Mutational series of a nanobody against a bacterial phenylalanine--tRNA ligase alpha subunit

The target is a bacterial phenylalanine--tRNA ligase alpha subunit, possibly a single domain of it.

Target sequence: MYKSDKSICYCTNIRRISNAITNYYDNALKETGLSVPQYDLLLTLSRLEKANTTQWAKHVGLERTTMVRNAQLLQSRGFIERTEGPGKTYTLSKKGQKALEKASMLWVRTQMKIKSFLGKEDVAAIMRIESKIQNLPSD

Starting nanobody (the binder), numbered sequentially rather than by an antibody scheme: QLQLVESGGGLVQAGGSMRLSCAASGSLRNYVTGWHRQAPGKQRELVAAIMNDSTYYDDSVKGRFTISRDNTKNTVYLQMNSLKVEDTAVYYCARLVLDPDHTYYWGQGTQVTVSS

Predicted structure:
Amino acid sequence: MYKSDKSICYCTNIRRISNAITNYYDNALKETGLSVPQYDLLLTLSRLEKANTTQWAKHVGLERTTMVRNAQLLQSRGFIERTEGPGKTYTLSKKGQKALEKASMLWVRTQMKIKSFLGKEDVAAIMRIESKIQNLPSD
Amino acid sequence: QLQLVESGGGLVQAGGSMRLSCAASGSLRNYVTGWHRQAPGKQRELVAAIMNDSTYYDDSVKGRFTISRDNTKNTVYLQMNSLKVEDTAVYYCARLVLDPDHTYYWGQGTQVTVSS
Repeated sequence: MYKSDKSICYCTNIRRISNAITNYYDNALKETGLSVPQYDLLLTLSRLEKANTTQWAKHVGLERTTMVRNAQLLQSRGFIERTEGPGKTYTLSKKGQKALEKASMLWVRTQMKIKSFLGKEDVAAIMRIESKIQNLPSD
Repeated sequence: QLQLVESGGGLVQAGGSMRLSCAASGSLRNYVTGWHRQAPGKQRELVAAIMNDSTYYDDSVKGRFTISRDNTKNTVYLQMNSLKVEDTAVYYCARLVLDPDHTYYWGQGTQVTVSS
């Protein structure tokens, strides 16, 4: 029997949901060598075609120093490469492009698994809750 | 604003073939584009997806359906072979944005009816 009268902390429960689903997607992407955040970085770079760390950080909402560290790691693993010419810009390597495409197909498969597991009512509830929370009044 | 227009649906006998087209008003390069279907009384389900040269197929259509694209025409195709009565559905084209917006751009759908 679950202890149904246990009070919930909304912040803690939402954080646990976020962590659990992120871990599920990380495991789904494991064979590509990409984590969920790294997948997002490569996807963004592919849409920019090439970018320096300032441009890249702005589009993904990261601090520039954090982006520099991420870029160094992705480059060391062969997923991105420096471009020729002025500025210190990056583009996807051939390995990075293939990893991105594979990760995108695994992501789509994972989306279908989550939809099937939760069912349409719970999926719809997630969308409503996200929308409502973004409109929480601040003081 | 991206617009997606499906065409090619219709009536076909079981065992037959049909090709669906999805014309986009904007680029599909480096985006996931997919075909979904919705049979009467059922949830819309993903049938096939493509990003550049990488593809995904639902198990129910693998080996029978082929997704492809023509970037010069901003068009994605679904070649459907060996059609079965259970393939009867409205087929929707969608472009999925996997970033924080998670926005689906949907077409209006095209009916595929497979008769025995």

All structures and binding outcomes are predictions from modelled interfaces, not measurements.

Making N30T in CDR1 of the starting binder lowers predicted binding. N30 rests against target S46 and hydrogen-bonds to target Q97, whereas threonine holds no steady contact. The pose shifts: binder L96 and H102 reach target W107, but Y31, M51 and N52 lose their packing against target R47, L100 and E101, respectively. The starting design remains the incumbent, meaning the best design so far and the parent of the next mutant.

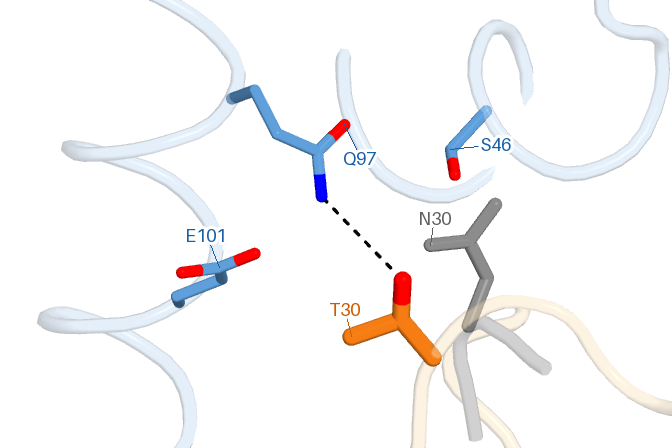
N30T near target S46, Q97 and E101, with the old side chain in gray, the new one in orange and target residues in blue. The close-ups each come from a single predicted structure, whose polar contacts are dashed; only those that persist from model to model count as bonds in the text.

With M51F in CDR2, the modelled complex seems more loosely bound. Methionine lies against target L100 and E101; phenylalanine keeps L100 but trades E101 for S104 and M105. The neighbouring binder residue N52 also loses its hydrogen bond and packing with E101. The rigid ring may suit this helical surface less well than a flexible methionine, and it is not kept.

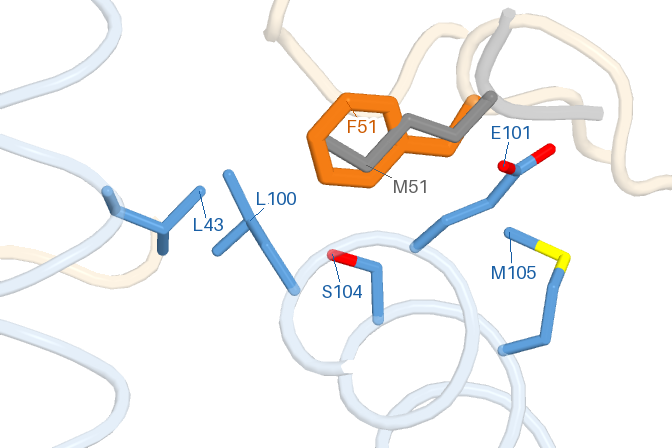
M51F with target L43, L100, E101, S104 and M105.

The model estimates that T33D in CDR1 greatly boosts binding. Neither threonine nor aspartate steadily touches the target, so the effect is probably indirect. In a shifted pose, binder R29 packs against target E49 and forms a salt bridge with it, and N30 hydrogen-bonds to target S46. Binder Y31 and V32 leave target R47 and M105, and R44 loses a backbone hydrogen bond to target K115. The contacts do not reveal why the pose moves. This mutant becomes the incumbent.

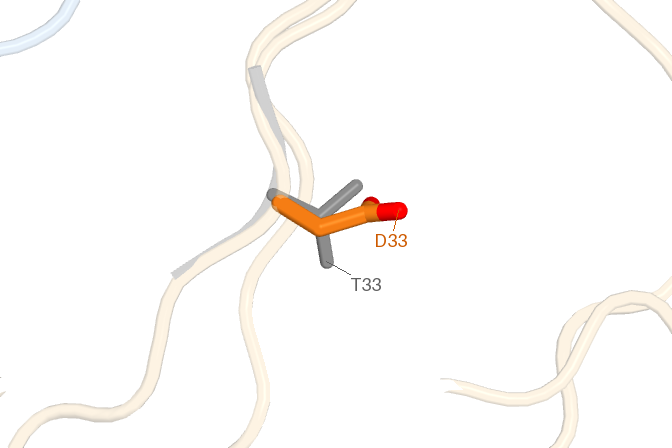
T33D with the old binder laid onto the new pose and no target residue close enough to be drawn.

The L98F mutant, altered in CDR3, is predicted to bind about as tightly as the incumbent. Both residues touch target L43 and make a backbone hydrogen bond to target R47. The ring also reaches target S104 and W107, and binder V32 regains target M105, but the added packing brings no clear benefit. L98 stays.

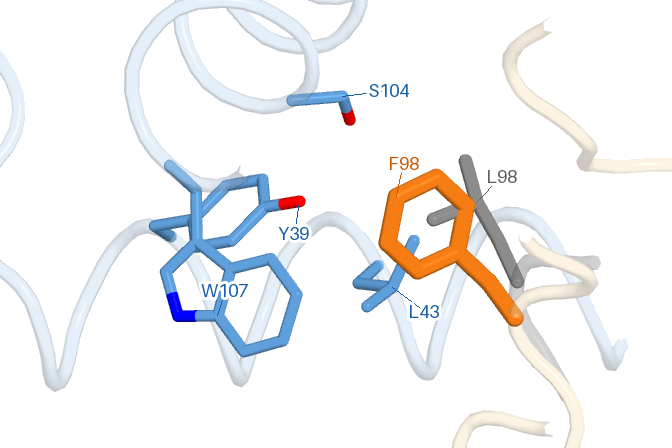
L98F with target Y39, L43, S104 and W107.

Introduced into CDR3, P100R is a neutral change for predicted binding. Proline sits against target R47, which the like-charged arginine only grazes. Binder R29 also loses its packing and salt bridge with target E49, suggesting that this pairing is dispensable. The mutation is not carried forward.

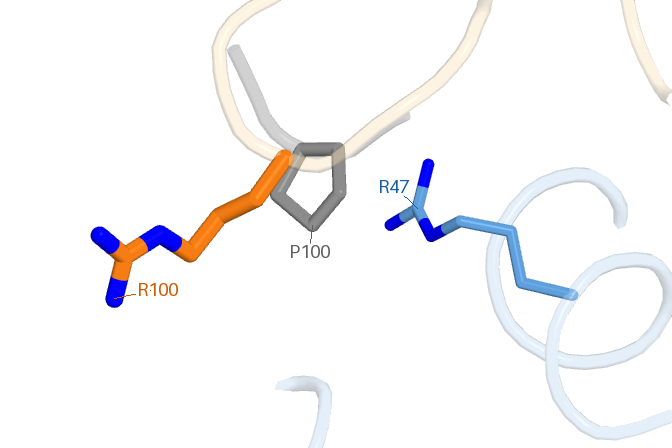
P100R with target R47.

If A49W is made in CDR2, predicted binding falls steeply. The alanine methyl group lies against target M105, and with tryptophan the model cannot place the binder reliably. There are thus no new contacts to interpret, although a plausible reading is that the indole is too large for a spot where the two proteins approach closely. A49 is retained.

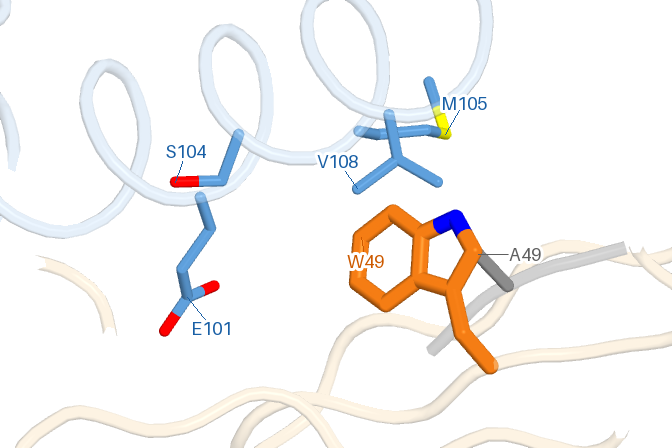
A49W with target E101, S104, M105 and V108.

With S54R in CDR2, the modelled complex seems far more loosely bound. Serine touches target E101 and hydrogen-bonds to it. Arginine spreads over target E101, K102 and M105, but loses the hydrogen bond and forms no salt bridge in its place. Framework contacts rearrange too: binder Q43 moves from target S116 to K120, R44 regains its backbone bond to target K115, and L46 replaces H36 on target M112. A short hydroxyl side chain appears to serve E101 better than a long cation, and S54 stays.

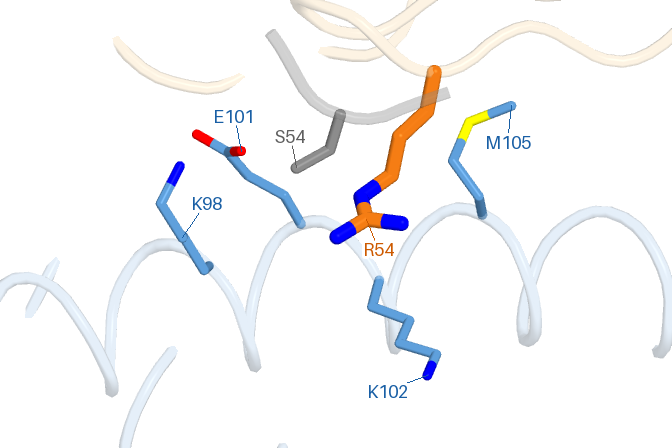
S54R with target K98, E101, K102 and M105.

The model estimates that M51F, now on the T33D background, sharply diminishes binding. Methionine here touches target E101. Phenylalanine keeps that contact and adds target S104 and M105, while binder V32 also gains M105. The contacts alone do not explain the drop, but the ring fares poorly in both backgrounds, which suggests a mismatch of shape. The incumbent is unchanged.

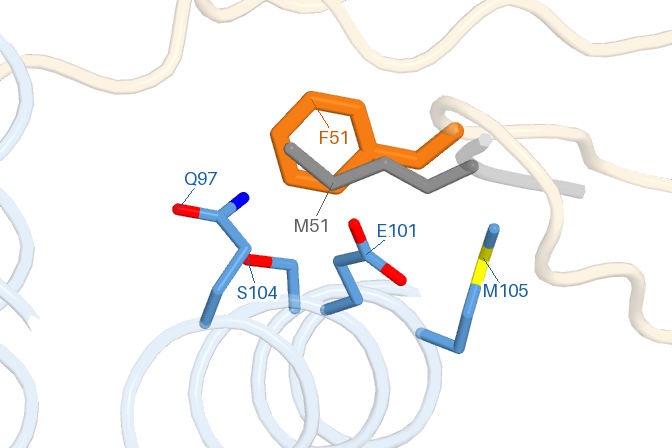
M51F with target Q97, E101, S104 and M105.

The V32I mutant, altered in CDR1, is expected to bind less tightly than the incumbent. Valine rests on target S104, and isoleucine extends to M105 as well. Binder N30 gains packing and a hydrogen bond at target L43, and L46 meets target M112. However, binder H36 and R44 leave M112, and Q43 leaves target S116. The extra carbon may nudge the framework out of position, and V32 is retained.

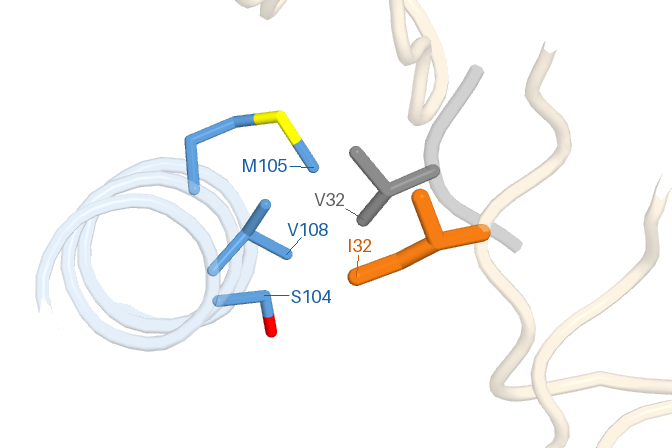
V32I with target S104, M105 and V108.

Introduced into CDR3, L98D is neutral for computed binding. Aspartate gives up the packing against target L43 and the backbone hydrogen bond to target R47, and simply lies against R47. Nearness to that positive charge might offset the losses, although no salt bridge appears. The incumbent stands.

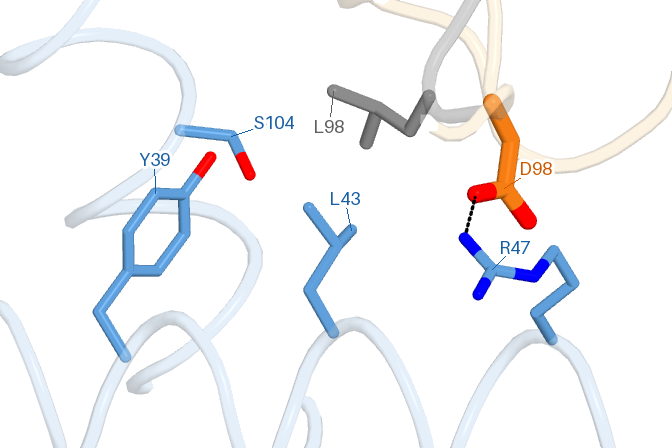
L98D with target Y39, L43, R47 and S104.

Making N30I in CDR1 raises predicted binding. The asparagine hydrogen bond to target S46 gives way to isoleucine packing against both S46 and R47. An arginine has a nonpolar stem as well as a charged tip, and covering such surface may be worth more than a hydrogen bond for which water competes. The smaller threonine held no contact here, though it was tested before T33D moved the pose. N30I joins T33D in the incumbent.

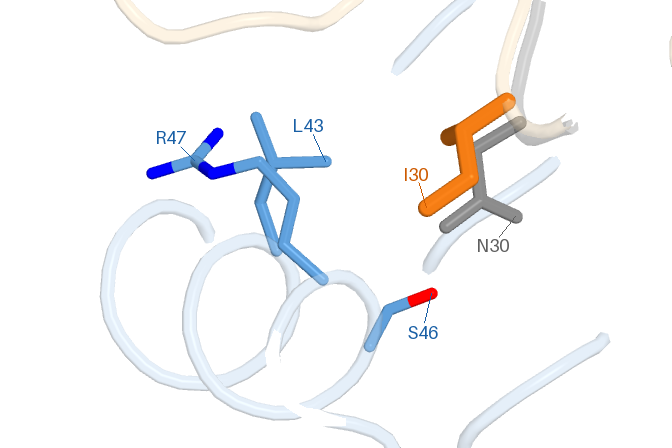
N30I with target L43, S46 and R47.

With Y104F in CDR3, the modelled complex seems more tightly bound. Tyrosine only brushes target V108, whereas phenylalanine settles against both W107 and V108. Binder M51 also gains contact with target M105. Removing the hydroxyl, which is costly to bury without a partner, probably lets the ring sit closer to this hydrophobic patch. Y104F is carried forward with T33D and N30I.

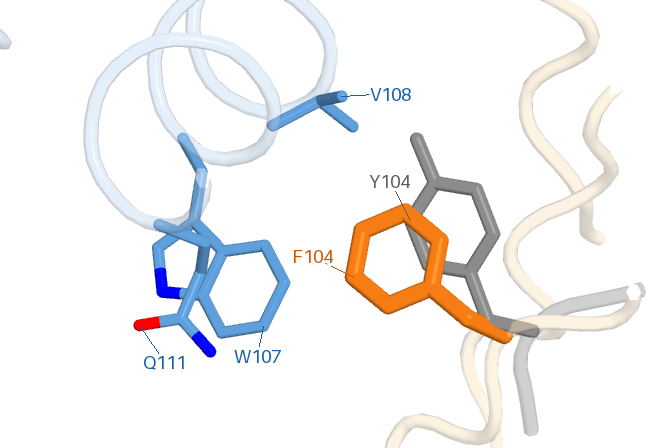
Y104F with target W107, V108 and Q111.

The model estimates that L98Q in CDR3 leaves binding essentially unchanged. Glutamine preserves the contact with target L43 and the backbone bond to target R47, and adds hydrogen bonds to target Y39 and S104. These may only repay the cost of taking the amide out of water. As with phenylalanine and aspartate, there is no clear advantage, and leucine stays.

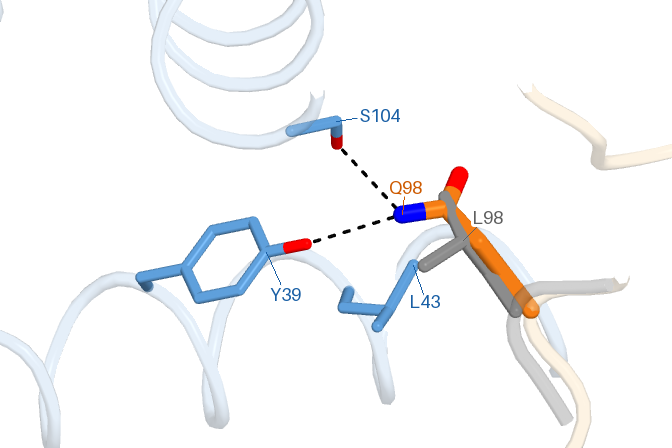
L98Q with target Y39, L43 and S104.

The H102F mutant, also altered in CDR3, is predicted to bind about as tightly as the incumbent. Histidine leans on target W107, and phenylalanine adds target Y39 and L43. Elsewhere, binder V32 gains target M105 and F104 gains target Q111 and M112, while binder R29, M51 and L96 lose packing with target E49, M105 and W107, respectively. Gains and losses appear to cancel, and H102 is retained.

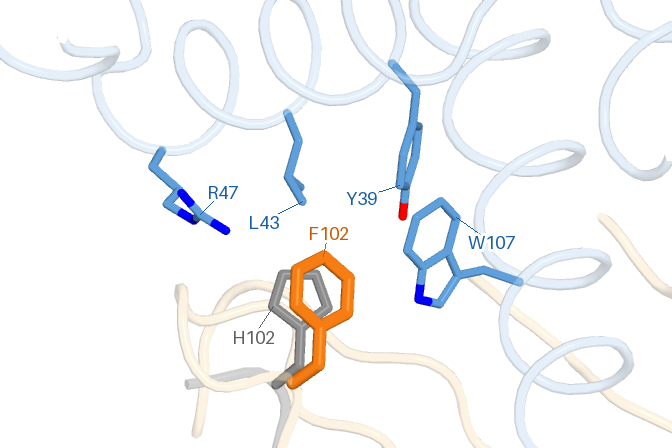
H102F with target Y39, L43, R47 and W107.

Introduced into CDR3, P100D makes little difference to predicted binding. A salt bridge with target R47 replaces the proline's packing on that residue, and binder R29 stops packing against target E49. Since neither arginine nor aspartate shifts the outcome, charge at binder position 100 seems to matter little. Proline stays.

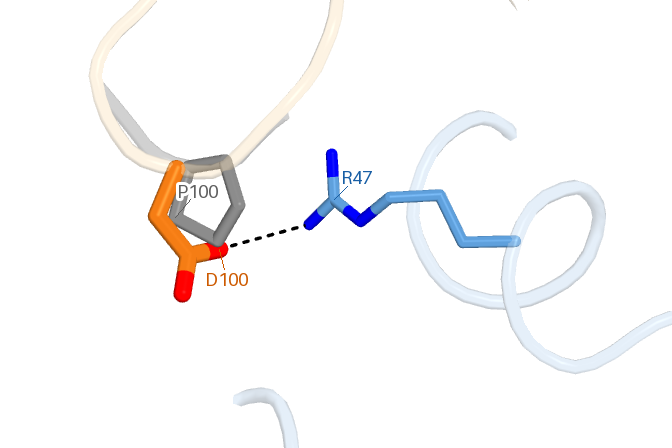
P100D with target R47.

If R29K is made in CDR1, predicted binding stays about level. Arginine hydrogen-bonds to the backbone of target S46 and R47, and both packs and forms a salt bridge with target E49. Lysine sustains none of these contacts. The lack of a penalty is not explained by the contacts, though polar interactions exposed to water often contribute little overall. The incumbent keeps R29.

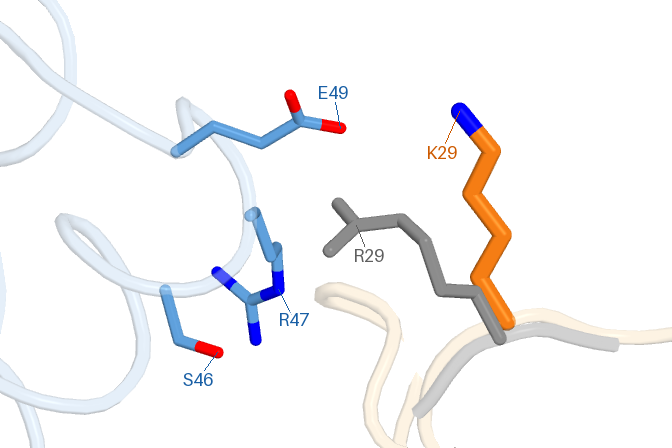
R29K with target S46, R47 and E49.

With Y56I in CDR2, the modelled complex seems about as tightly bound as before. Tyrosine lies across target M105, L106 and R109 and hydrogen-bonds to R109. Isoleucine keeps M105 and L106 but exchanges R109 for target K102, while binder V32 gains M105. The shared nonpolar packing may be what matters at this position. The mutation is not adopted.

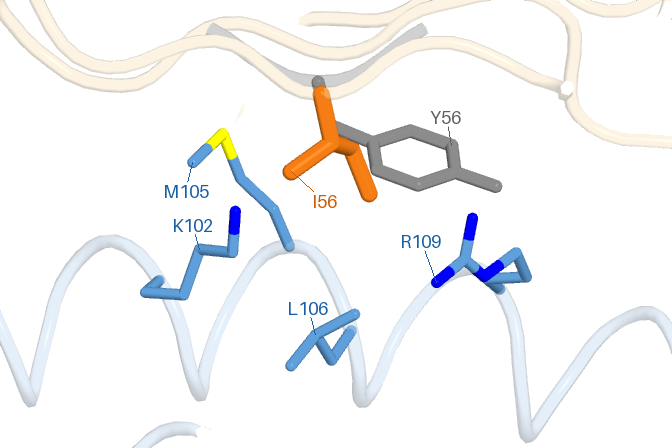
Y56I with target K102, M105, L106 and R109.

The model estimates that S54E in CDR2 diminishes binding. Glutamate forms a salt bridge with target K98 and touches target E101, K102 and M105, but it forfeits the serine hydrogen bond and brings a negative charge close to E101. Binder F104 gains target Q111, yet both F104 and L96 leave target W107, and Y56 leaves target L106. Long residues of either charge do worse here, so size and the lost hydrogen bond are the likelier common cause. S54 is retained.

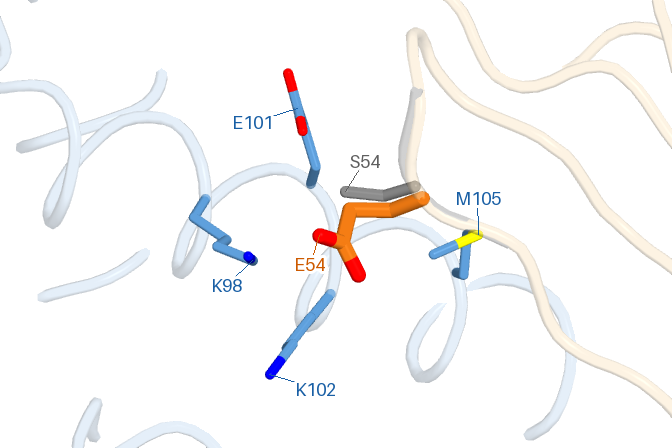
S54E with target K98, E101, K102 and M105.

The best design overall carries N30I, T33D and Y104F. It has a confidently modelled interface and is predicted to bind far better than the starting nanobody.

Final sequence: QLQLVESGGGLVQAGGSMRLSCAASGSLRIYVDGWHRQAPGKQRELVAAIMNDSTYYDDSVKGRFTISRDNTKNTVYLQMNSLKVEDTAVYYCARLVLDPDHTFYWGQGTQVTVSS

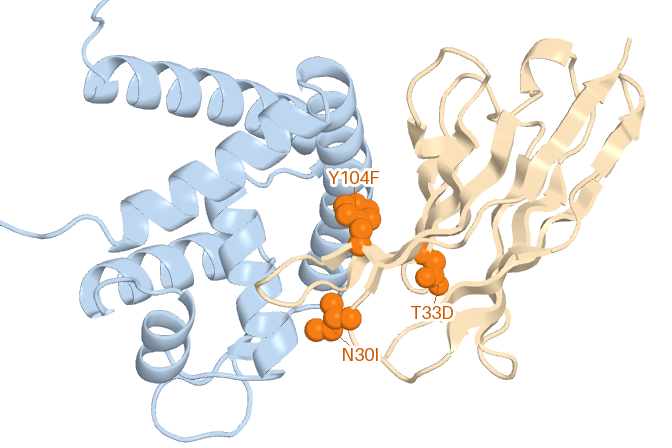
The whole final complex, with the target in pale blue, the binder in pale orange and the side chains that differ from the start as orange spheres.

Against this target, the predictions favor closely fitted nonpolar packing along the helical surface from E101 to M112, with short polar side chains facing E101. Binder F104, L96 and H102 gather on target W107, with the adjacent V108 also covered, while framework H36, R44 and W106 meet target M112. Binder N52 and S54 supply the hydrogen bonds to target E101. In CDR1, the predictions favor isoleucine at position 30, against target S46 and R47, and aspartate at position 33, which gives the largest gain without a steady contact of its own.

The predictions disfavor added bulk at binder V32, A49 and M51 near target S104 and M105, long charged residues at binder position 54, a ring hydroxyl at binder position 104 and, at least in the starting pose, threonine at position 30. Binder positions 29, 56, 98, 100 and 102 tolerate the mutations tried, but extra packing, hydrogen bonds or salt bridges among those mutants bring no clear gain in predicted binding.